# Nanobody mutations against a GST N-terminal domain-containing protein

Target, a GST N-terminal domain-containing protein from Gammaproteobacteria: MSENYTLYQYESCPFCYRVRLFLDEAGITLQLKDTMMDQGAFVELIRGGGSPTVPCLRIEDSSGDVRWLYESLDIIKFLKERKNQGNGFVD

Starting nanobody (VHH): QVQLVESGGALVQPGGSLRLSCAASGRTSIIKNYRWYRQAPGKEREWVAYIDLVRDLTLYEDSVKGRFTISRDDARNTVYLQMNSLKPEDTAVYYCAAGEIIGSRDILYWGQGTQVTVSS

Structure prediction before any mutation:
């Protein structure tokens, strides 16, 4: 696997639902963390990404470098591009 | 549309206490959260404390937990950072930031910073 993905989100967030719906339709499985129910996940989001907003995709590449990608449409665009390139999404 | 003015920074001895203030003005009703950050010379700015006005929740960086307390006074549109048991490593410029959330975007308004120096 070239990259590892974690989606920071919560169930009732409509922008998060948009991303989750895309994941289902595209057949993509990745880790989910709930920032509403898991204070540890919320702290990770603030420390790493710098913003409390969701959805946010944590992207860890094979060298261990981490990127935090905000905004549901940008996340969908990123994942769609990775799927088109044939990269694996699930570890 | 939102302006923040920090105050209360000073020179203090190790073990001392300070209370920083962050007074918000302008369209303050749009603010959903406040944060304190700090930046020591030659280092990256780091998050210190967070208060979520919607969730009524406070969070702290591990190195300050138990020593620092973030609080708010809604009547004065002011948040505070009470800093106890201060250490030399707490020396930094402390910044207040206020967050406006529009949809999924977090728009930050920053203060100018206030200098805290902990030295004997």
């Amino acid at each position: 696997m070239s990259e590892n993905y974690t989606l920071y989100q919560y169930e009732s967030c409509p922008f998060c639902y948009r991303v989750r719906l895309f994941l289902d339709e595209a057949g993509i499985t990745l880790q989910l963390k709930d920032t509403m129910m898991d204070q540890g996940a919320f702290v990770e989001l603030i420390r790493g990404g710098g913003s409390p907003t969701v959805p946010c995709l944590r992207i860890e590449d094979s060298s261990g470098d981490v990127r935090w990608l905000y905004e549901s449409l940008d996340i969908i665009k990123f994942l769609k591009e990775r799927k088109n390139q044939g990269n694996g999404f699930v570890d | 549309q939102v302006q923040l003015v920090e105050s209360g920074g000073a020179l203090v001895q190790p073990g001392g206490s300070l209370r920083l203030s962050c007074a918000a003005s302008g369209r303050t009703s749009i603010i959903k959260n406040y944060r304190w950050y700090r930046q020591a010379p030659g280092k990256e700015r780091e998050w210190v404390a967070y208060i979520d006005l919607v969730r009524d929740l406070t969070l702290y960086e591990d190195s300050v937990k138990g020593r620092f307390t973030i609080s708010r006074d809604d009547a004065r549109n002011t948040v505070y950072l009470q800093m106890n048991s201060l250490k030399p490593e707490d020396t930094a410029v402390y910044y207040c930031a206020a967050g406006e959330i529009i949809g999924s975007r977090d728009i930050l308004y920053w203060g100018q910073g206030t200098q805290v120096t902990v030295s004997s």

One side of the site is a target helix carrying F42, V43, I46 and R47, met by the binder's CDR2 and nearby framework. Binder CDR1 and CDR3 reach the target loop running from G50 to P55, and CDR3 continues to target F15 and E71. Numbering is sequential along each chain and follows no antibody scheme.

All structures and outcomes here are computed rather than measured, with each mutation's effect inferred from how a structure predictor rates the interface. Each candidate is built from and compared with the parent, the best design so far.

## 1. R to V at position 55

Mutating R to V at position 55, in CDR2, makes predicted binding far weaker. In the parent, R55 hydrogen-bonds to the backbone of target T35 and lies against target F42. Valine is short and has no side-chain donor, so it probably cannot fill this role. The candidate has no reliable pose, and the starting design remains the parent.

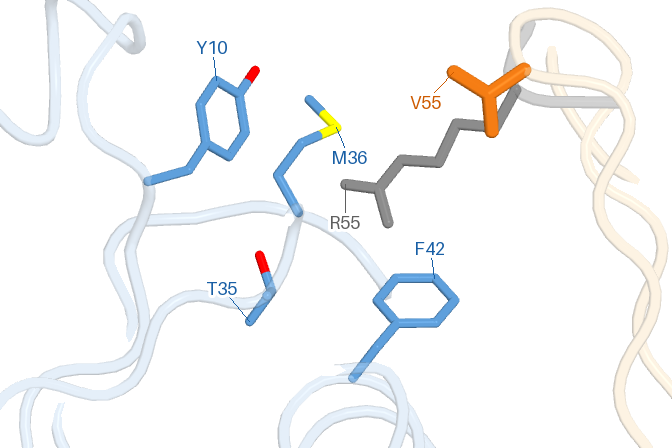
R to V at position 55, overlaid on the parent's pose near target T35 and F42, with the old side chain gray, the new one orange and target residues blue. These views use one predicted model apiece and draw its polar contacts as dashes; the text goes by what most predictions agree on, which may be fewer bonds.

## 2. R to Y at position 55

With R to Y at position 55, the nanobody is predicted to bind far more weakly. Tyrosine could in principle stack on target F42, but no dependable pose emerges. Its rigid ring may be unable to combine that packing with arginine's hydrogen bond to target T35.

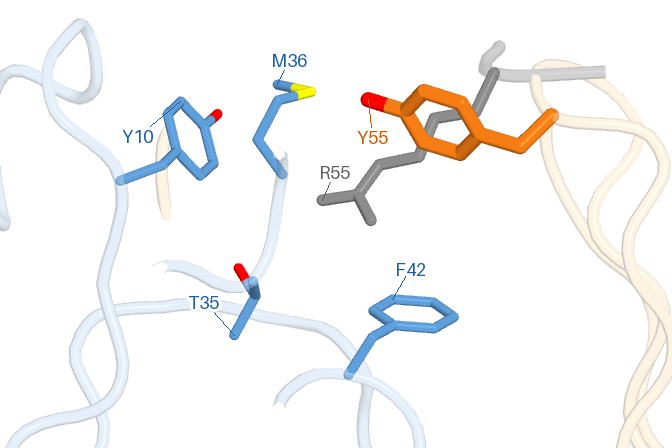
R to Y at position 55, beside target Y10, T35, M36 and F42.

## 3. R to T at position 55

R to T at position 55 is predicted to impair binding severely, and the binder's placement becomes uncertain. Threonine can donate a hydrogen bond, but its hydroxyl sits close to the main chain. It likely falls short of the target T35 backbone and covers less of target F42.

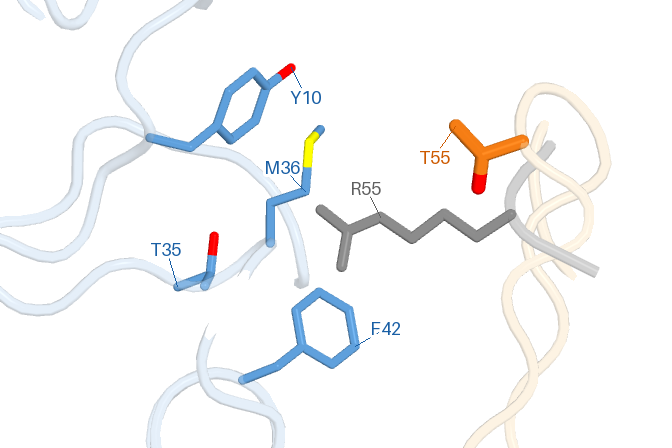
R to T at position 55, with target T35, M36 and F42.

## 4. L to H at position 57

Predicted binding is much weaker after mutating L to H at position 57, in CDR2. The parent's leucine rests on target F42, a natural match of aliphatic and aromatic surfaces. The more polar histidine may suit this patch poorly, though the candidate gives no trustworthy pose to confirm it.

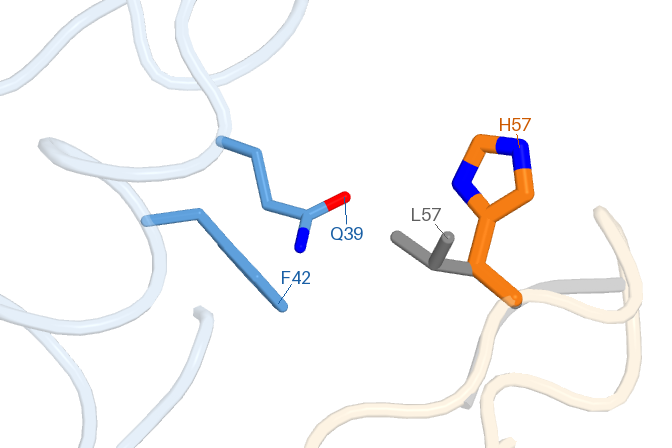
L to H at position 57, overlaid on the parent's pose near target Q39 and F42.

## 5. I to E at position 101

The candidate with I to E at position 101, in CDR3, is predicted to bind far more weakly. I101 packs against target T53, whereas the glutamate variant cannot be placed with confidence. A plausible cost is that a carboxylate must shed water to occupy a spot suited to a nonpolar group.

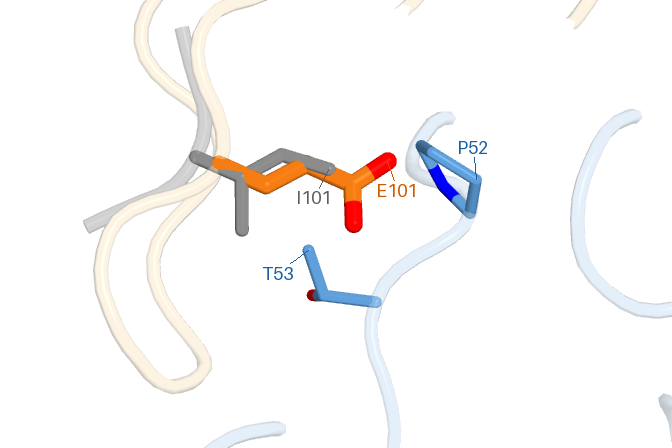
I to E at position 101, beside target P52 and T53.

## 6. Y to N at position 50

Changing Y to N at position 50, in CDR2, greatly weakens predicted binding. The tyrosine offers a broad surface to target I46 on the helix. Small, polar asparagine would probably leave that hydrophobic side chain uncovered, although its own contacts are unresolved.

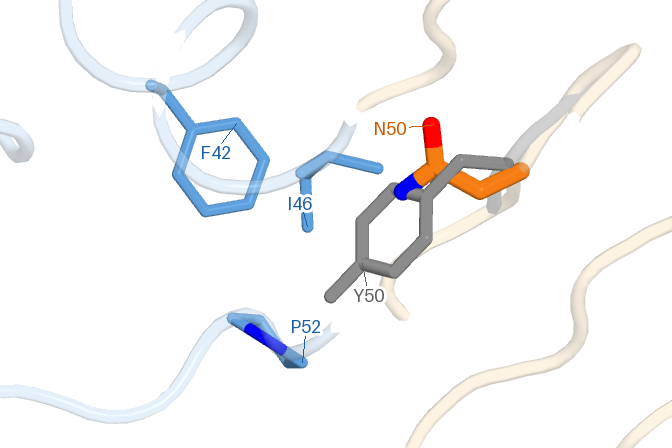
Y to N at position 50, overlaid on the parent's pose near target F42, I46 and P52.

## 7. R to G at position 35

R to G at position 35, in CDR1, is predicted to impair binding heavily. R35 donates a hydrogen bond to the backbone of target G50, and the candidate has no convincing pose. Glycine removes the donor and may also loosen the binder's own backbone, so either effect could contribute.

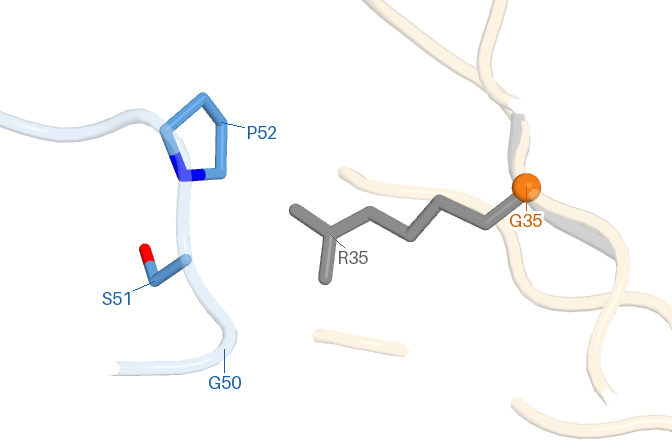
R to G at position 35, overlaid on the parent's pose near target G50, S51 and P52.

## 8. Y to I at position 50

With Y to I at position 50, predicted binding is weaker, though the loss is smaller than with asparagine. No reliable pose shows whether the contact with target I46 survives. The comparison suggests that hydrophobicity helps here, but that tyrosine's size or flat ring also matters.

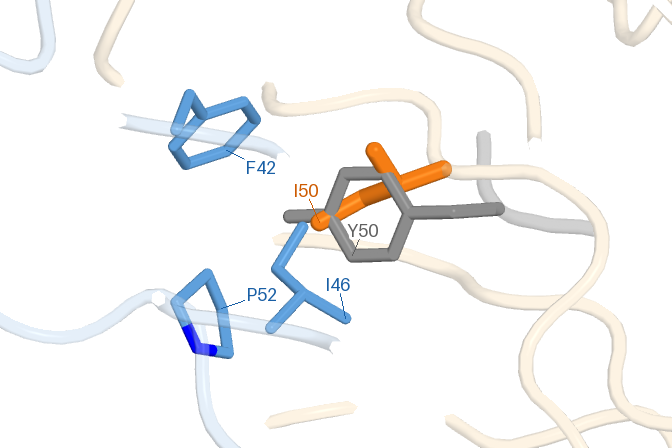
Y to I at position 50, with target F42, I46 and P52.

## 9. D to L at position 106

Mutating D to L at position 106, in CDR3, gives far weaker predicted binding. D106 hydrogen-bonds to target S51 and sits against both S51 and P52. Leucine cannot accept a bond from the serine hydroxyl, which may be why the candidate finds no settled position on the target.

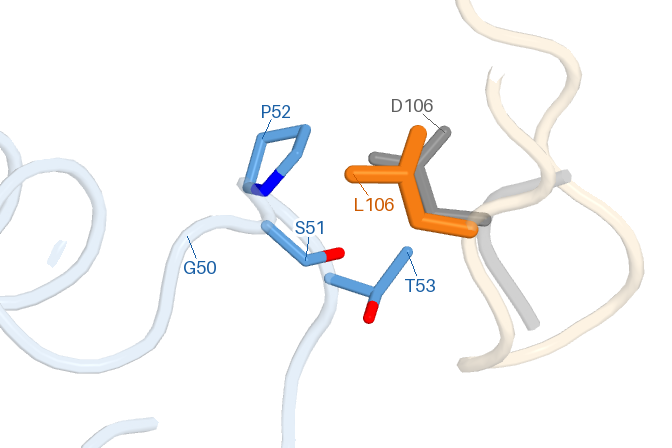
D to L at position 106, overlaid on the parent's pose near target S51 and P52.

## 10. R to S at position 55

The nanobody is predicted to bind much more weakly with R to S at position 55, and its pose is again uncertain. Like threonine, serine seems too short to lie along target F42 and reach the backbone of target T35. Polarity alone does not appear to replace arginine.

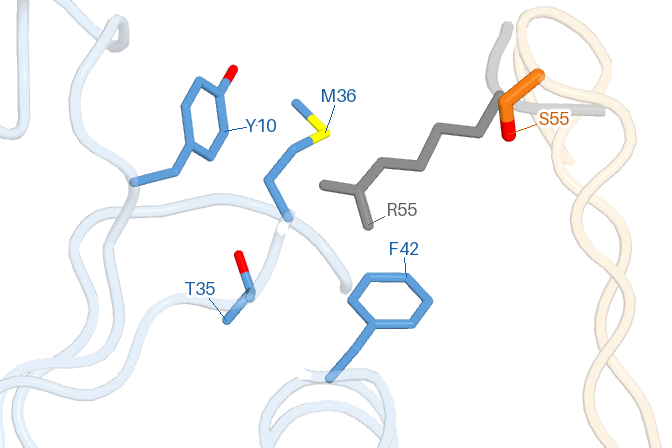
R to S at position 55, overlaid on the parent's pose near target T35 and F42.

## 11. I to Y at position 101

I to Y at position 101 is predicted to impair binding, less severely than glutamate does. The parent's contact with target T53 gives way to a doubtful pose. Tyrosine retains nonpolar surface, but its long, flat ring may fit less well than compact isoleucine.

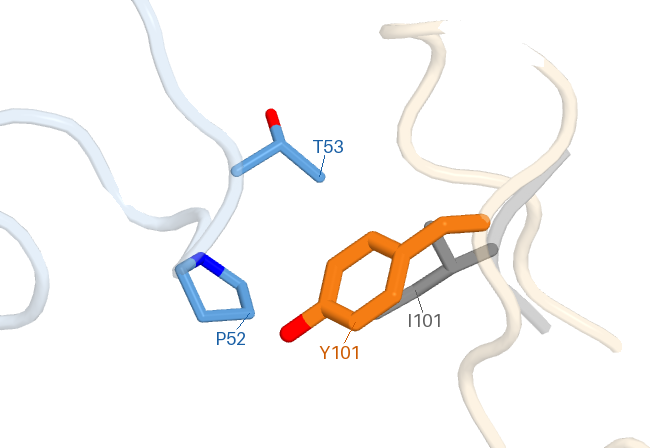
I to Y at position 101, beside target P52 and T53.

## 12. S to Q at position 104

With S to Q at position 104, in CDR3, the nanobody is predicted to bind far more tightly. S104 touches target F15, hydrogen-bonds to target E71, and bonds through its own backbone to target T53. Glutamine keeps all of this, adds packing against E71, and hydrogen-bonds to both the side chain and backbone of target S72.

The likely advantage is a longer arm ending in an amide, which can both donate and accept hydrogen bonds. This candidate becomes the parent.

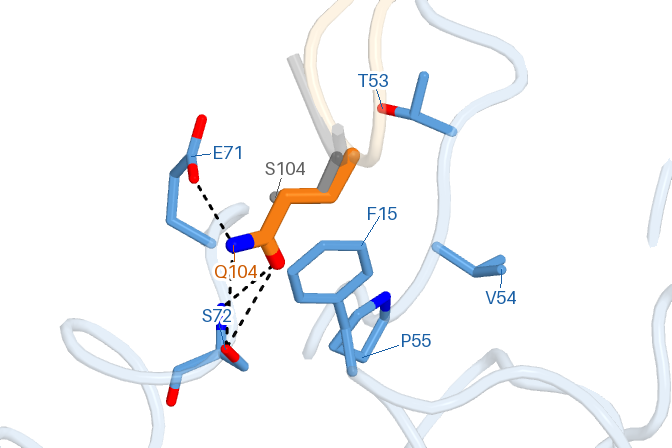
S to Q at position 104, among target F15, T53, E71 and S72.

## 13. D to E at position 106

D to E at position 106 makes predicted binding far stronger. Glutamate retains the hydrogen bond to target S51 and the contact with target P52, while the packing against S51 drops out. These contacts do not explain so large a gain, though the extra methylene may let the carboxylate bond at a better angle. The new parent carries both Q104 and E106.

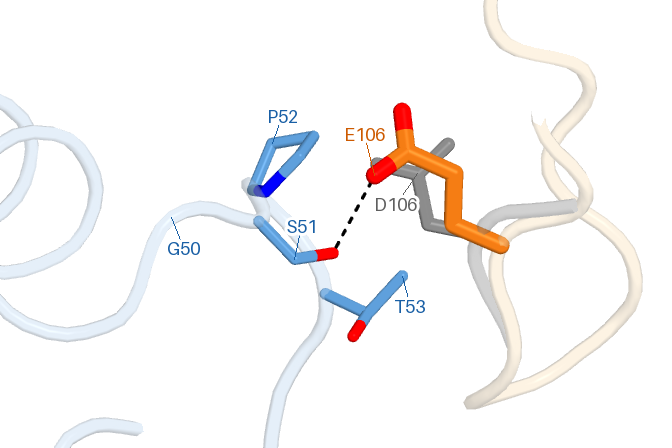
D to E at position 106, beside target G50, S51, P52 and T53.

## 14. R to L at position 55

Mutating R to L at position 55 is predicted to impair binding sharply. Leucine makes no persistent contact with the target, giving up both the T35 backbone bond and the packing on F42. Binder D52, which touches F42 in the current parent, loses that contact too. Arginine may therefore help organize the surrounding CDR2 loop, and the parent keeps it.

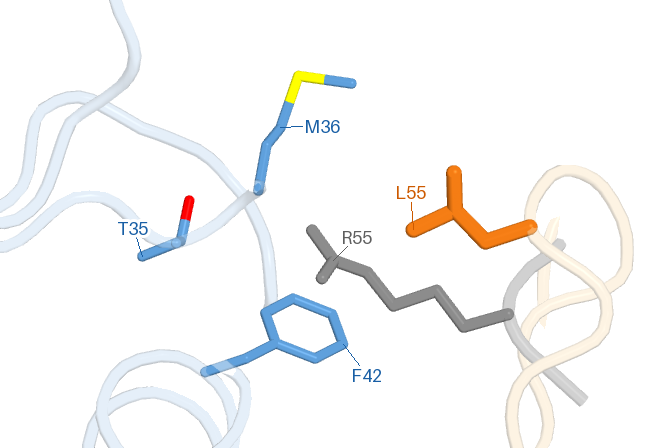
R to L at position 55, with target T35, M36 and F42.

## 15. D to L at position 52

Predicted binding is far weaker with D to L at position 52, in CDR2. Both residues lie against target F42, so the contacts leave the loss unexplained. Aspartate might support the loop's shape or balance the charge of binder R55. An aromatic neighbor on the target does not automatically call for a greasier side chain.

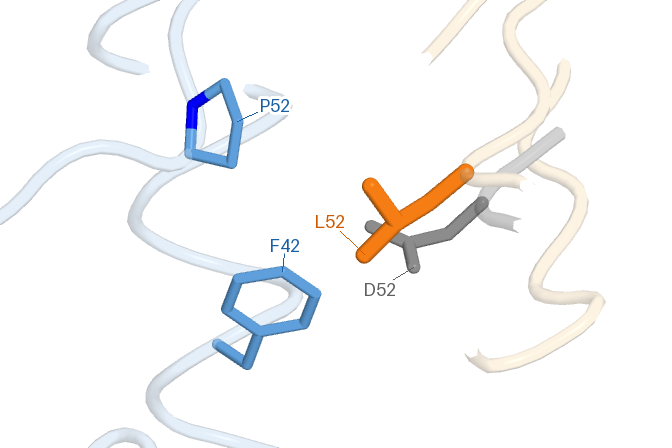
D to L at position 52, near target F42 and P52.

## 16. Q to N at position 104

The candidate with Q to N at position 104 is predicted to bind more weakly. Asparagine still touches target F15 and bonds to target S72, and it gains contact with target P55. However, it loses the links to target E71, T53 and the S72 backbone.

Elsewhere, binder W47 comes against target R47 and binder D52 leaves target F42. The shorter amide probably cannot span glutamine's partners, and the binder may shift in response. Q104 stays.

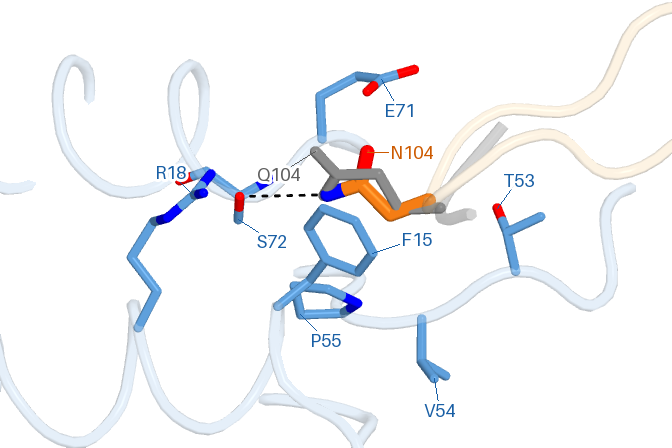
Q to N at position 104, among target F15, T53, P55, E71 and S72.

## 17. L to I at position 57

L to I at position 57 leaves predicted binding essentially unchanged. Isoleucine meets target F42 just as leucine does. Together with the histidine result on the earlier parent, this suggests that aliphatic character matters more than the exact branching. The parent keeps L57.

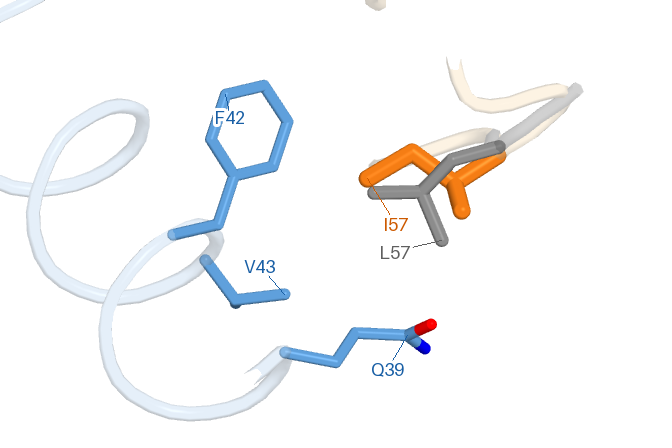
L to I at position 57, beside target Q39, F42 and V43.

## 18. Q to G at position 104

Changing Q to G at position 104 makes predicted binding much weaker. Glycine only grazes target F15 and T53, and the hydrogen bonds to target E71 and S72 disappear. Even the backbone bond to T53 is lost, suggesting that a side chain here helps hold CDR3 in place. The mutation is not carried forward.

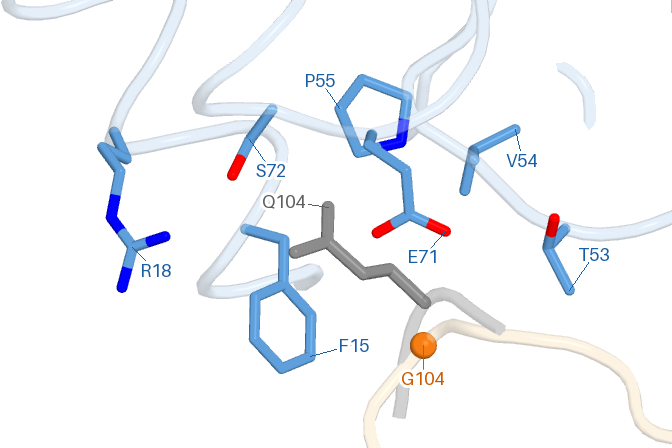
Q to G at position 104, among target F15, T53, E71 and S72.

## Final design

The best design overall is candidate 13, which combines S to Q at position 104 with D to E at position 106. It is predicted to bind far more tightly than the starting nanobody, and its interface is modelled with confidence.

Final sequence: QVQLVESGGALVQPGGSLRLSCAASGRTSIIKNYRWYRQAPGKEREWVAYIDLVRDLTLYEDSVKGRFTISRDDARNTVYLQMNSLKPEDTAVYYCAAGEIIGQREILYWGQGTQVTVSS

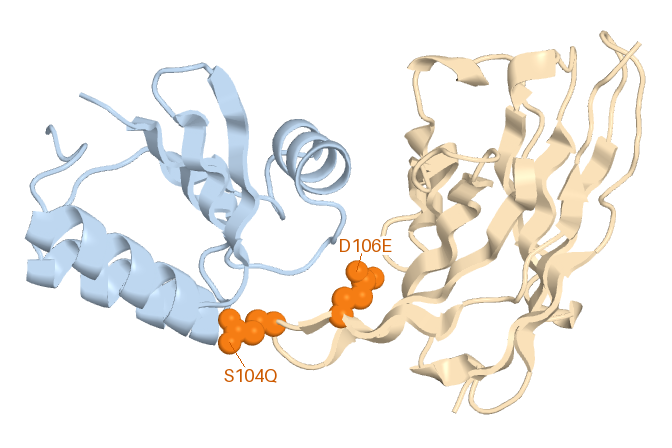
The final complex, with the target pale blue, the binder pale orange and the side chains that differ from the start as orange spheres.

## What this target wants from a binder

In CDR3, the predictions favor polar side chains with enough reach. Glutamine at binder position 104 links target F15, T53, E71 and S72, and is preferred to serine, asparagine or glycine. At position 106, a carboxylate facing target S51 is favored, with glutamate ahead of aspartate. Position 101 does better with compact, nonpolar isoleucine against target T53 than with glutamate or tyrosine.

Along the helix, the predictions favor hydrophobic cover: tyrosine at binder position 50 against target I46, and leucine or isoleucine at 57 against target F42. Arginines at binder positions 35 and 55 bond to the target backbone at G50 and T35, respectively, and every replacement tried at 55 is predicted to bind far more weakly.

The final model also places binder L59 against target V43 and I46, bonds the binder Y60 backbone to target R47, and forms salt bridges from binder D62 to target R47 and binder R105 to target E71. No candidate tests these positions.

The predictions argue against shortening the side chains at 35, 55 and 104, putting more polar residues at 50, 57 and 101, and exchanging the acidic residues at 52 and 106 for leucine.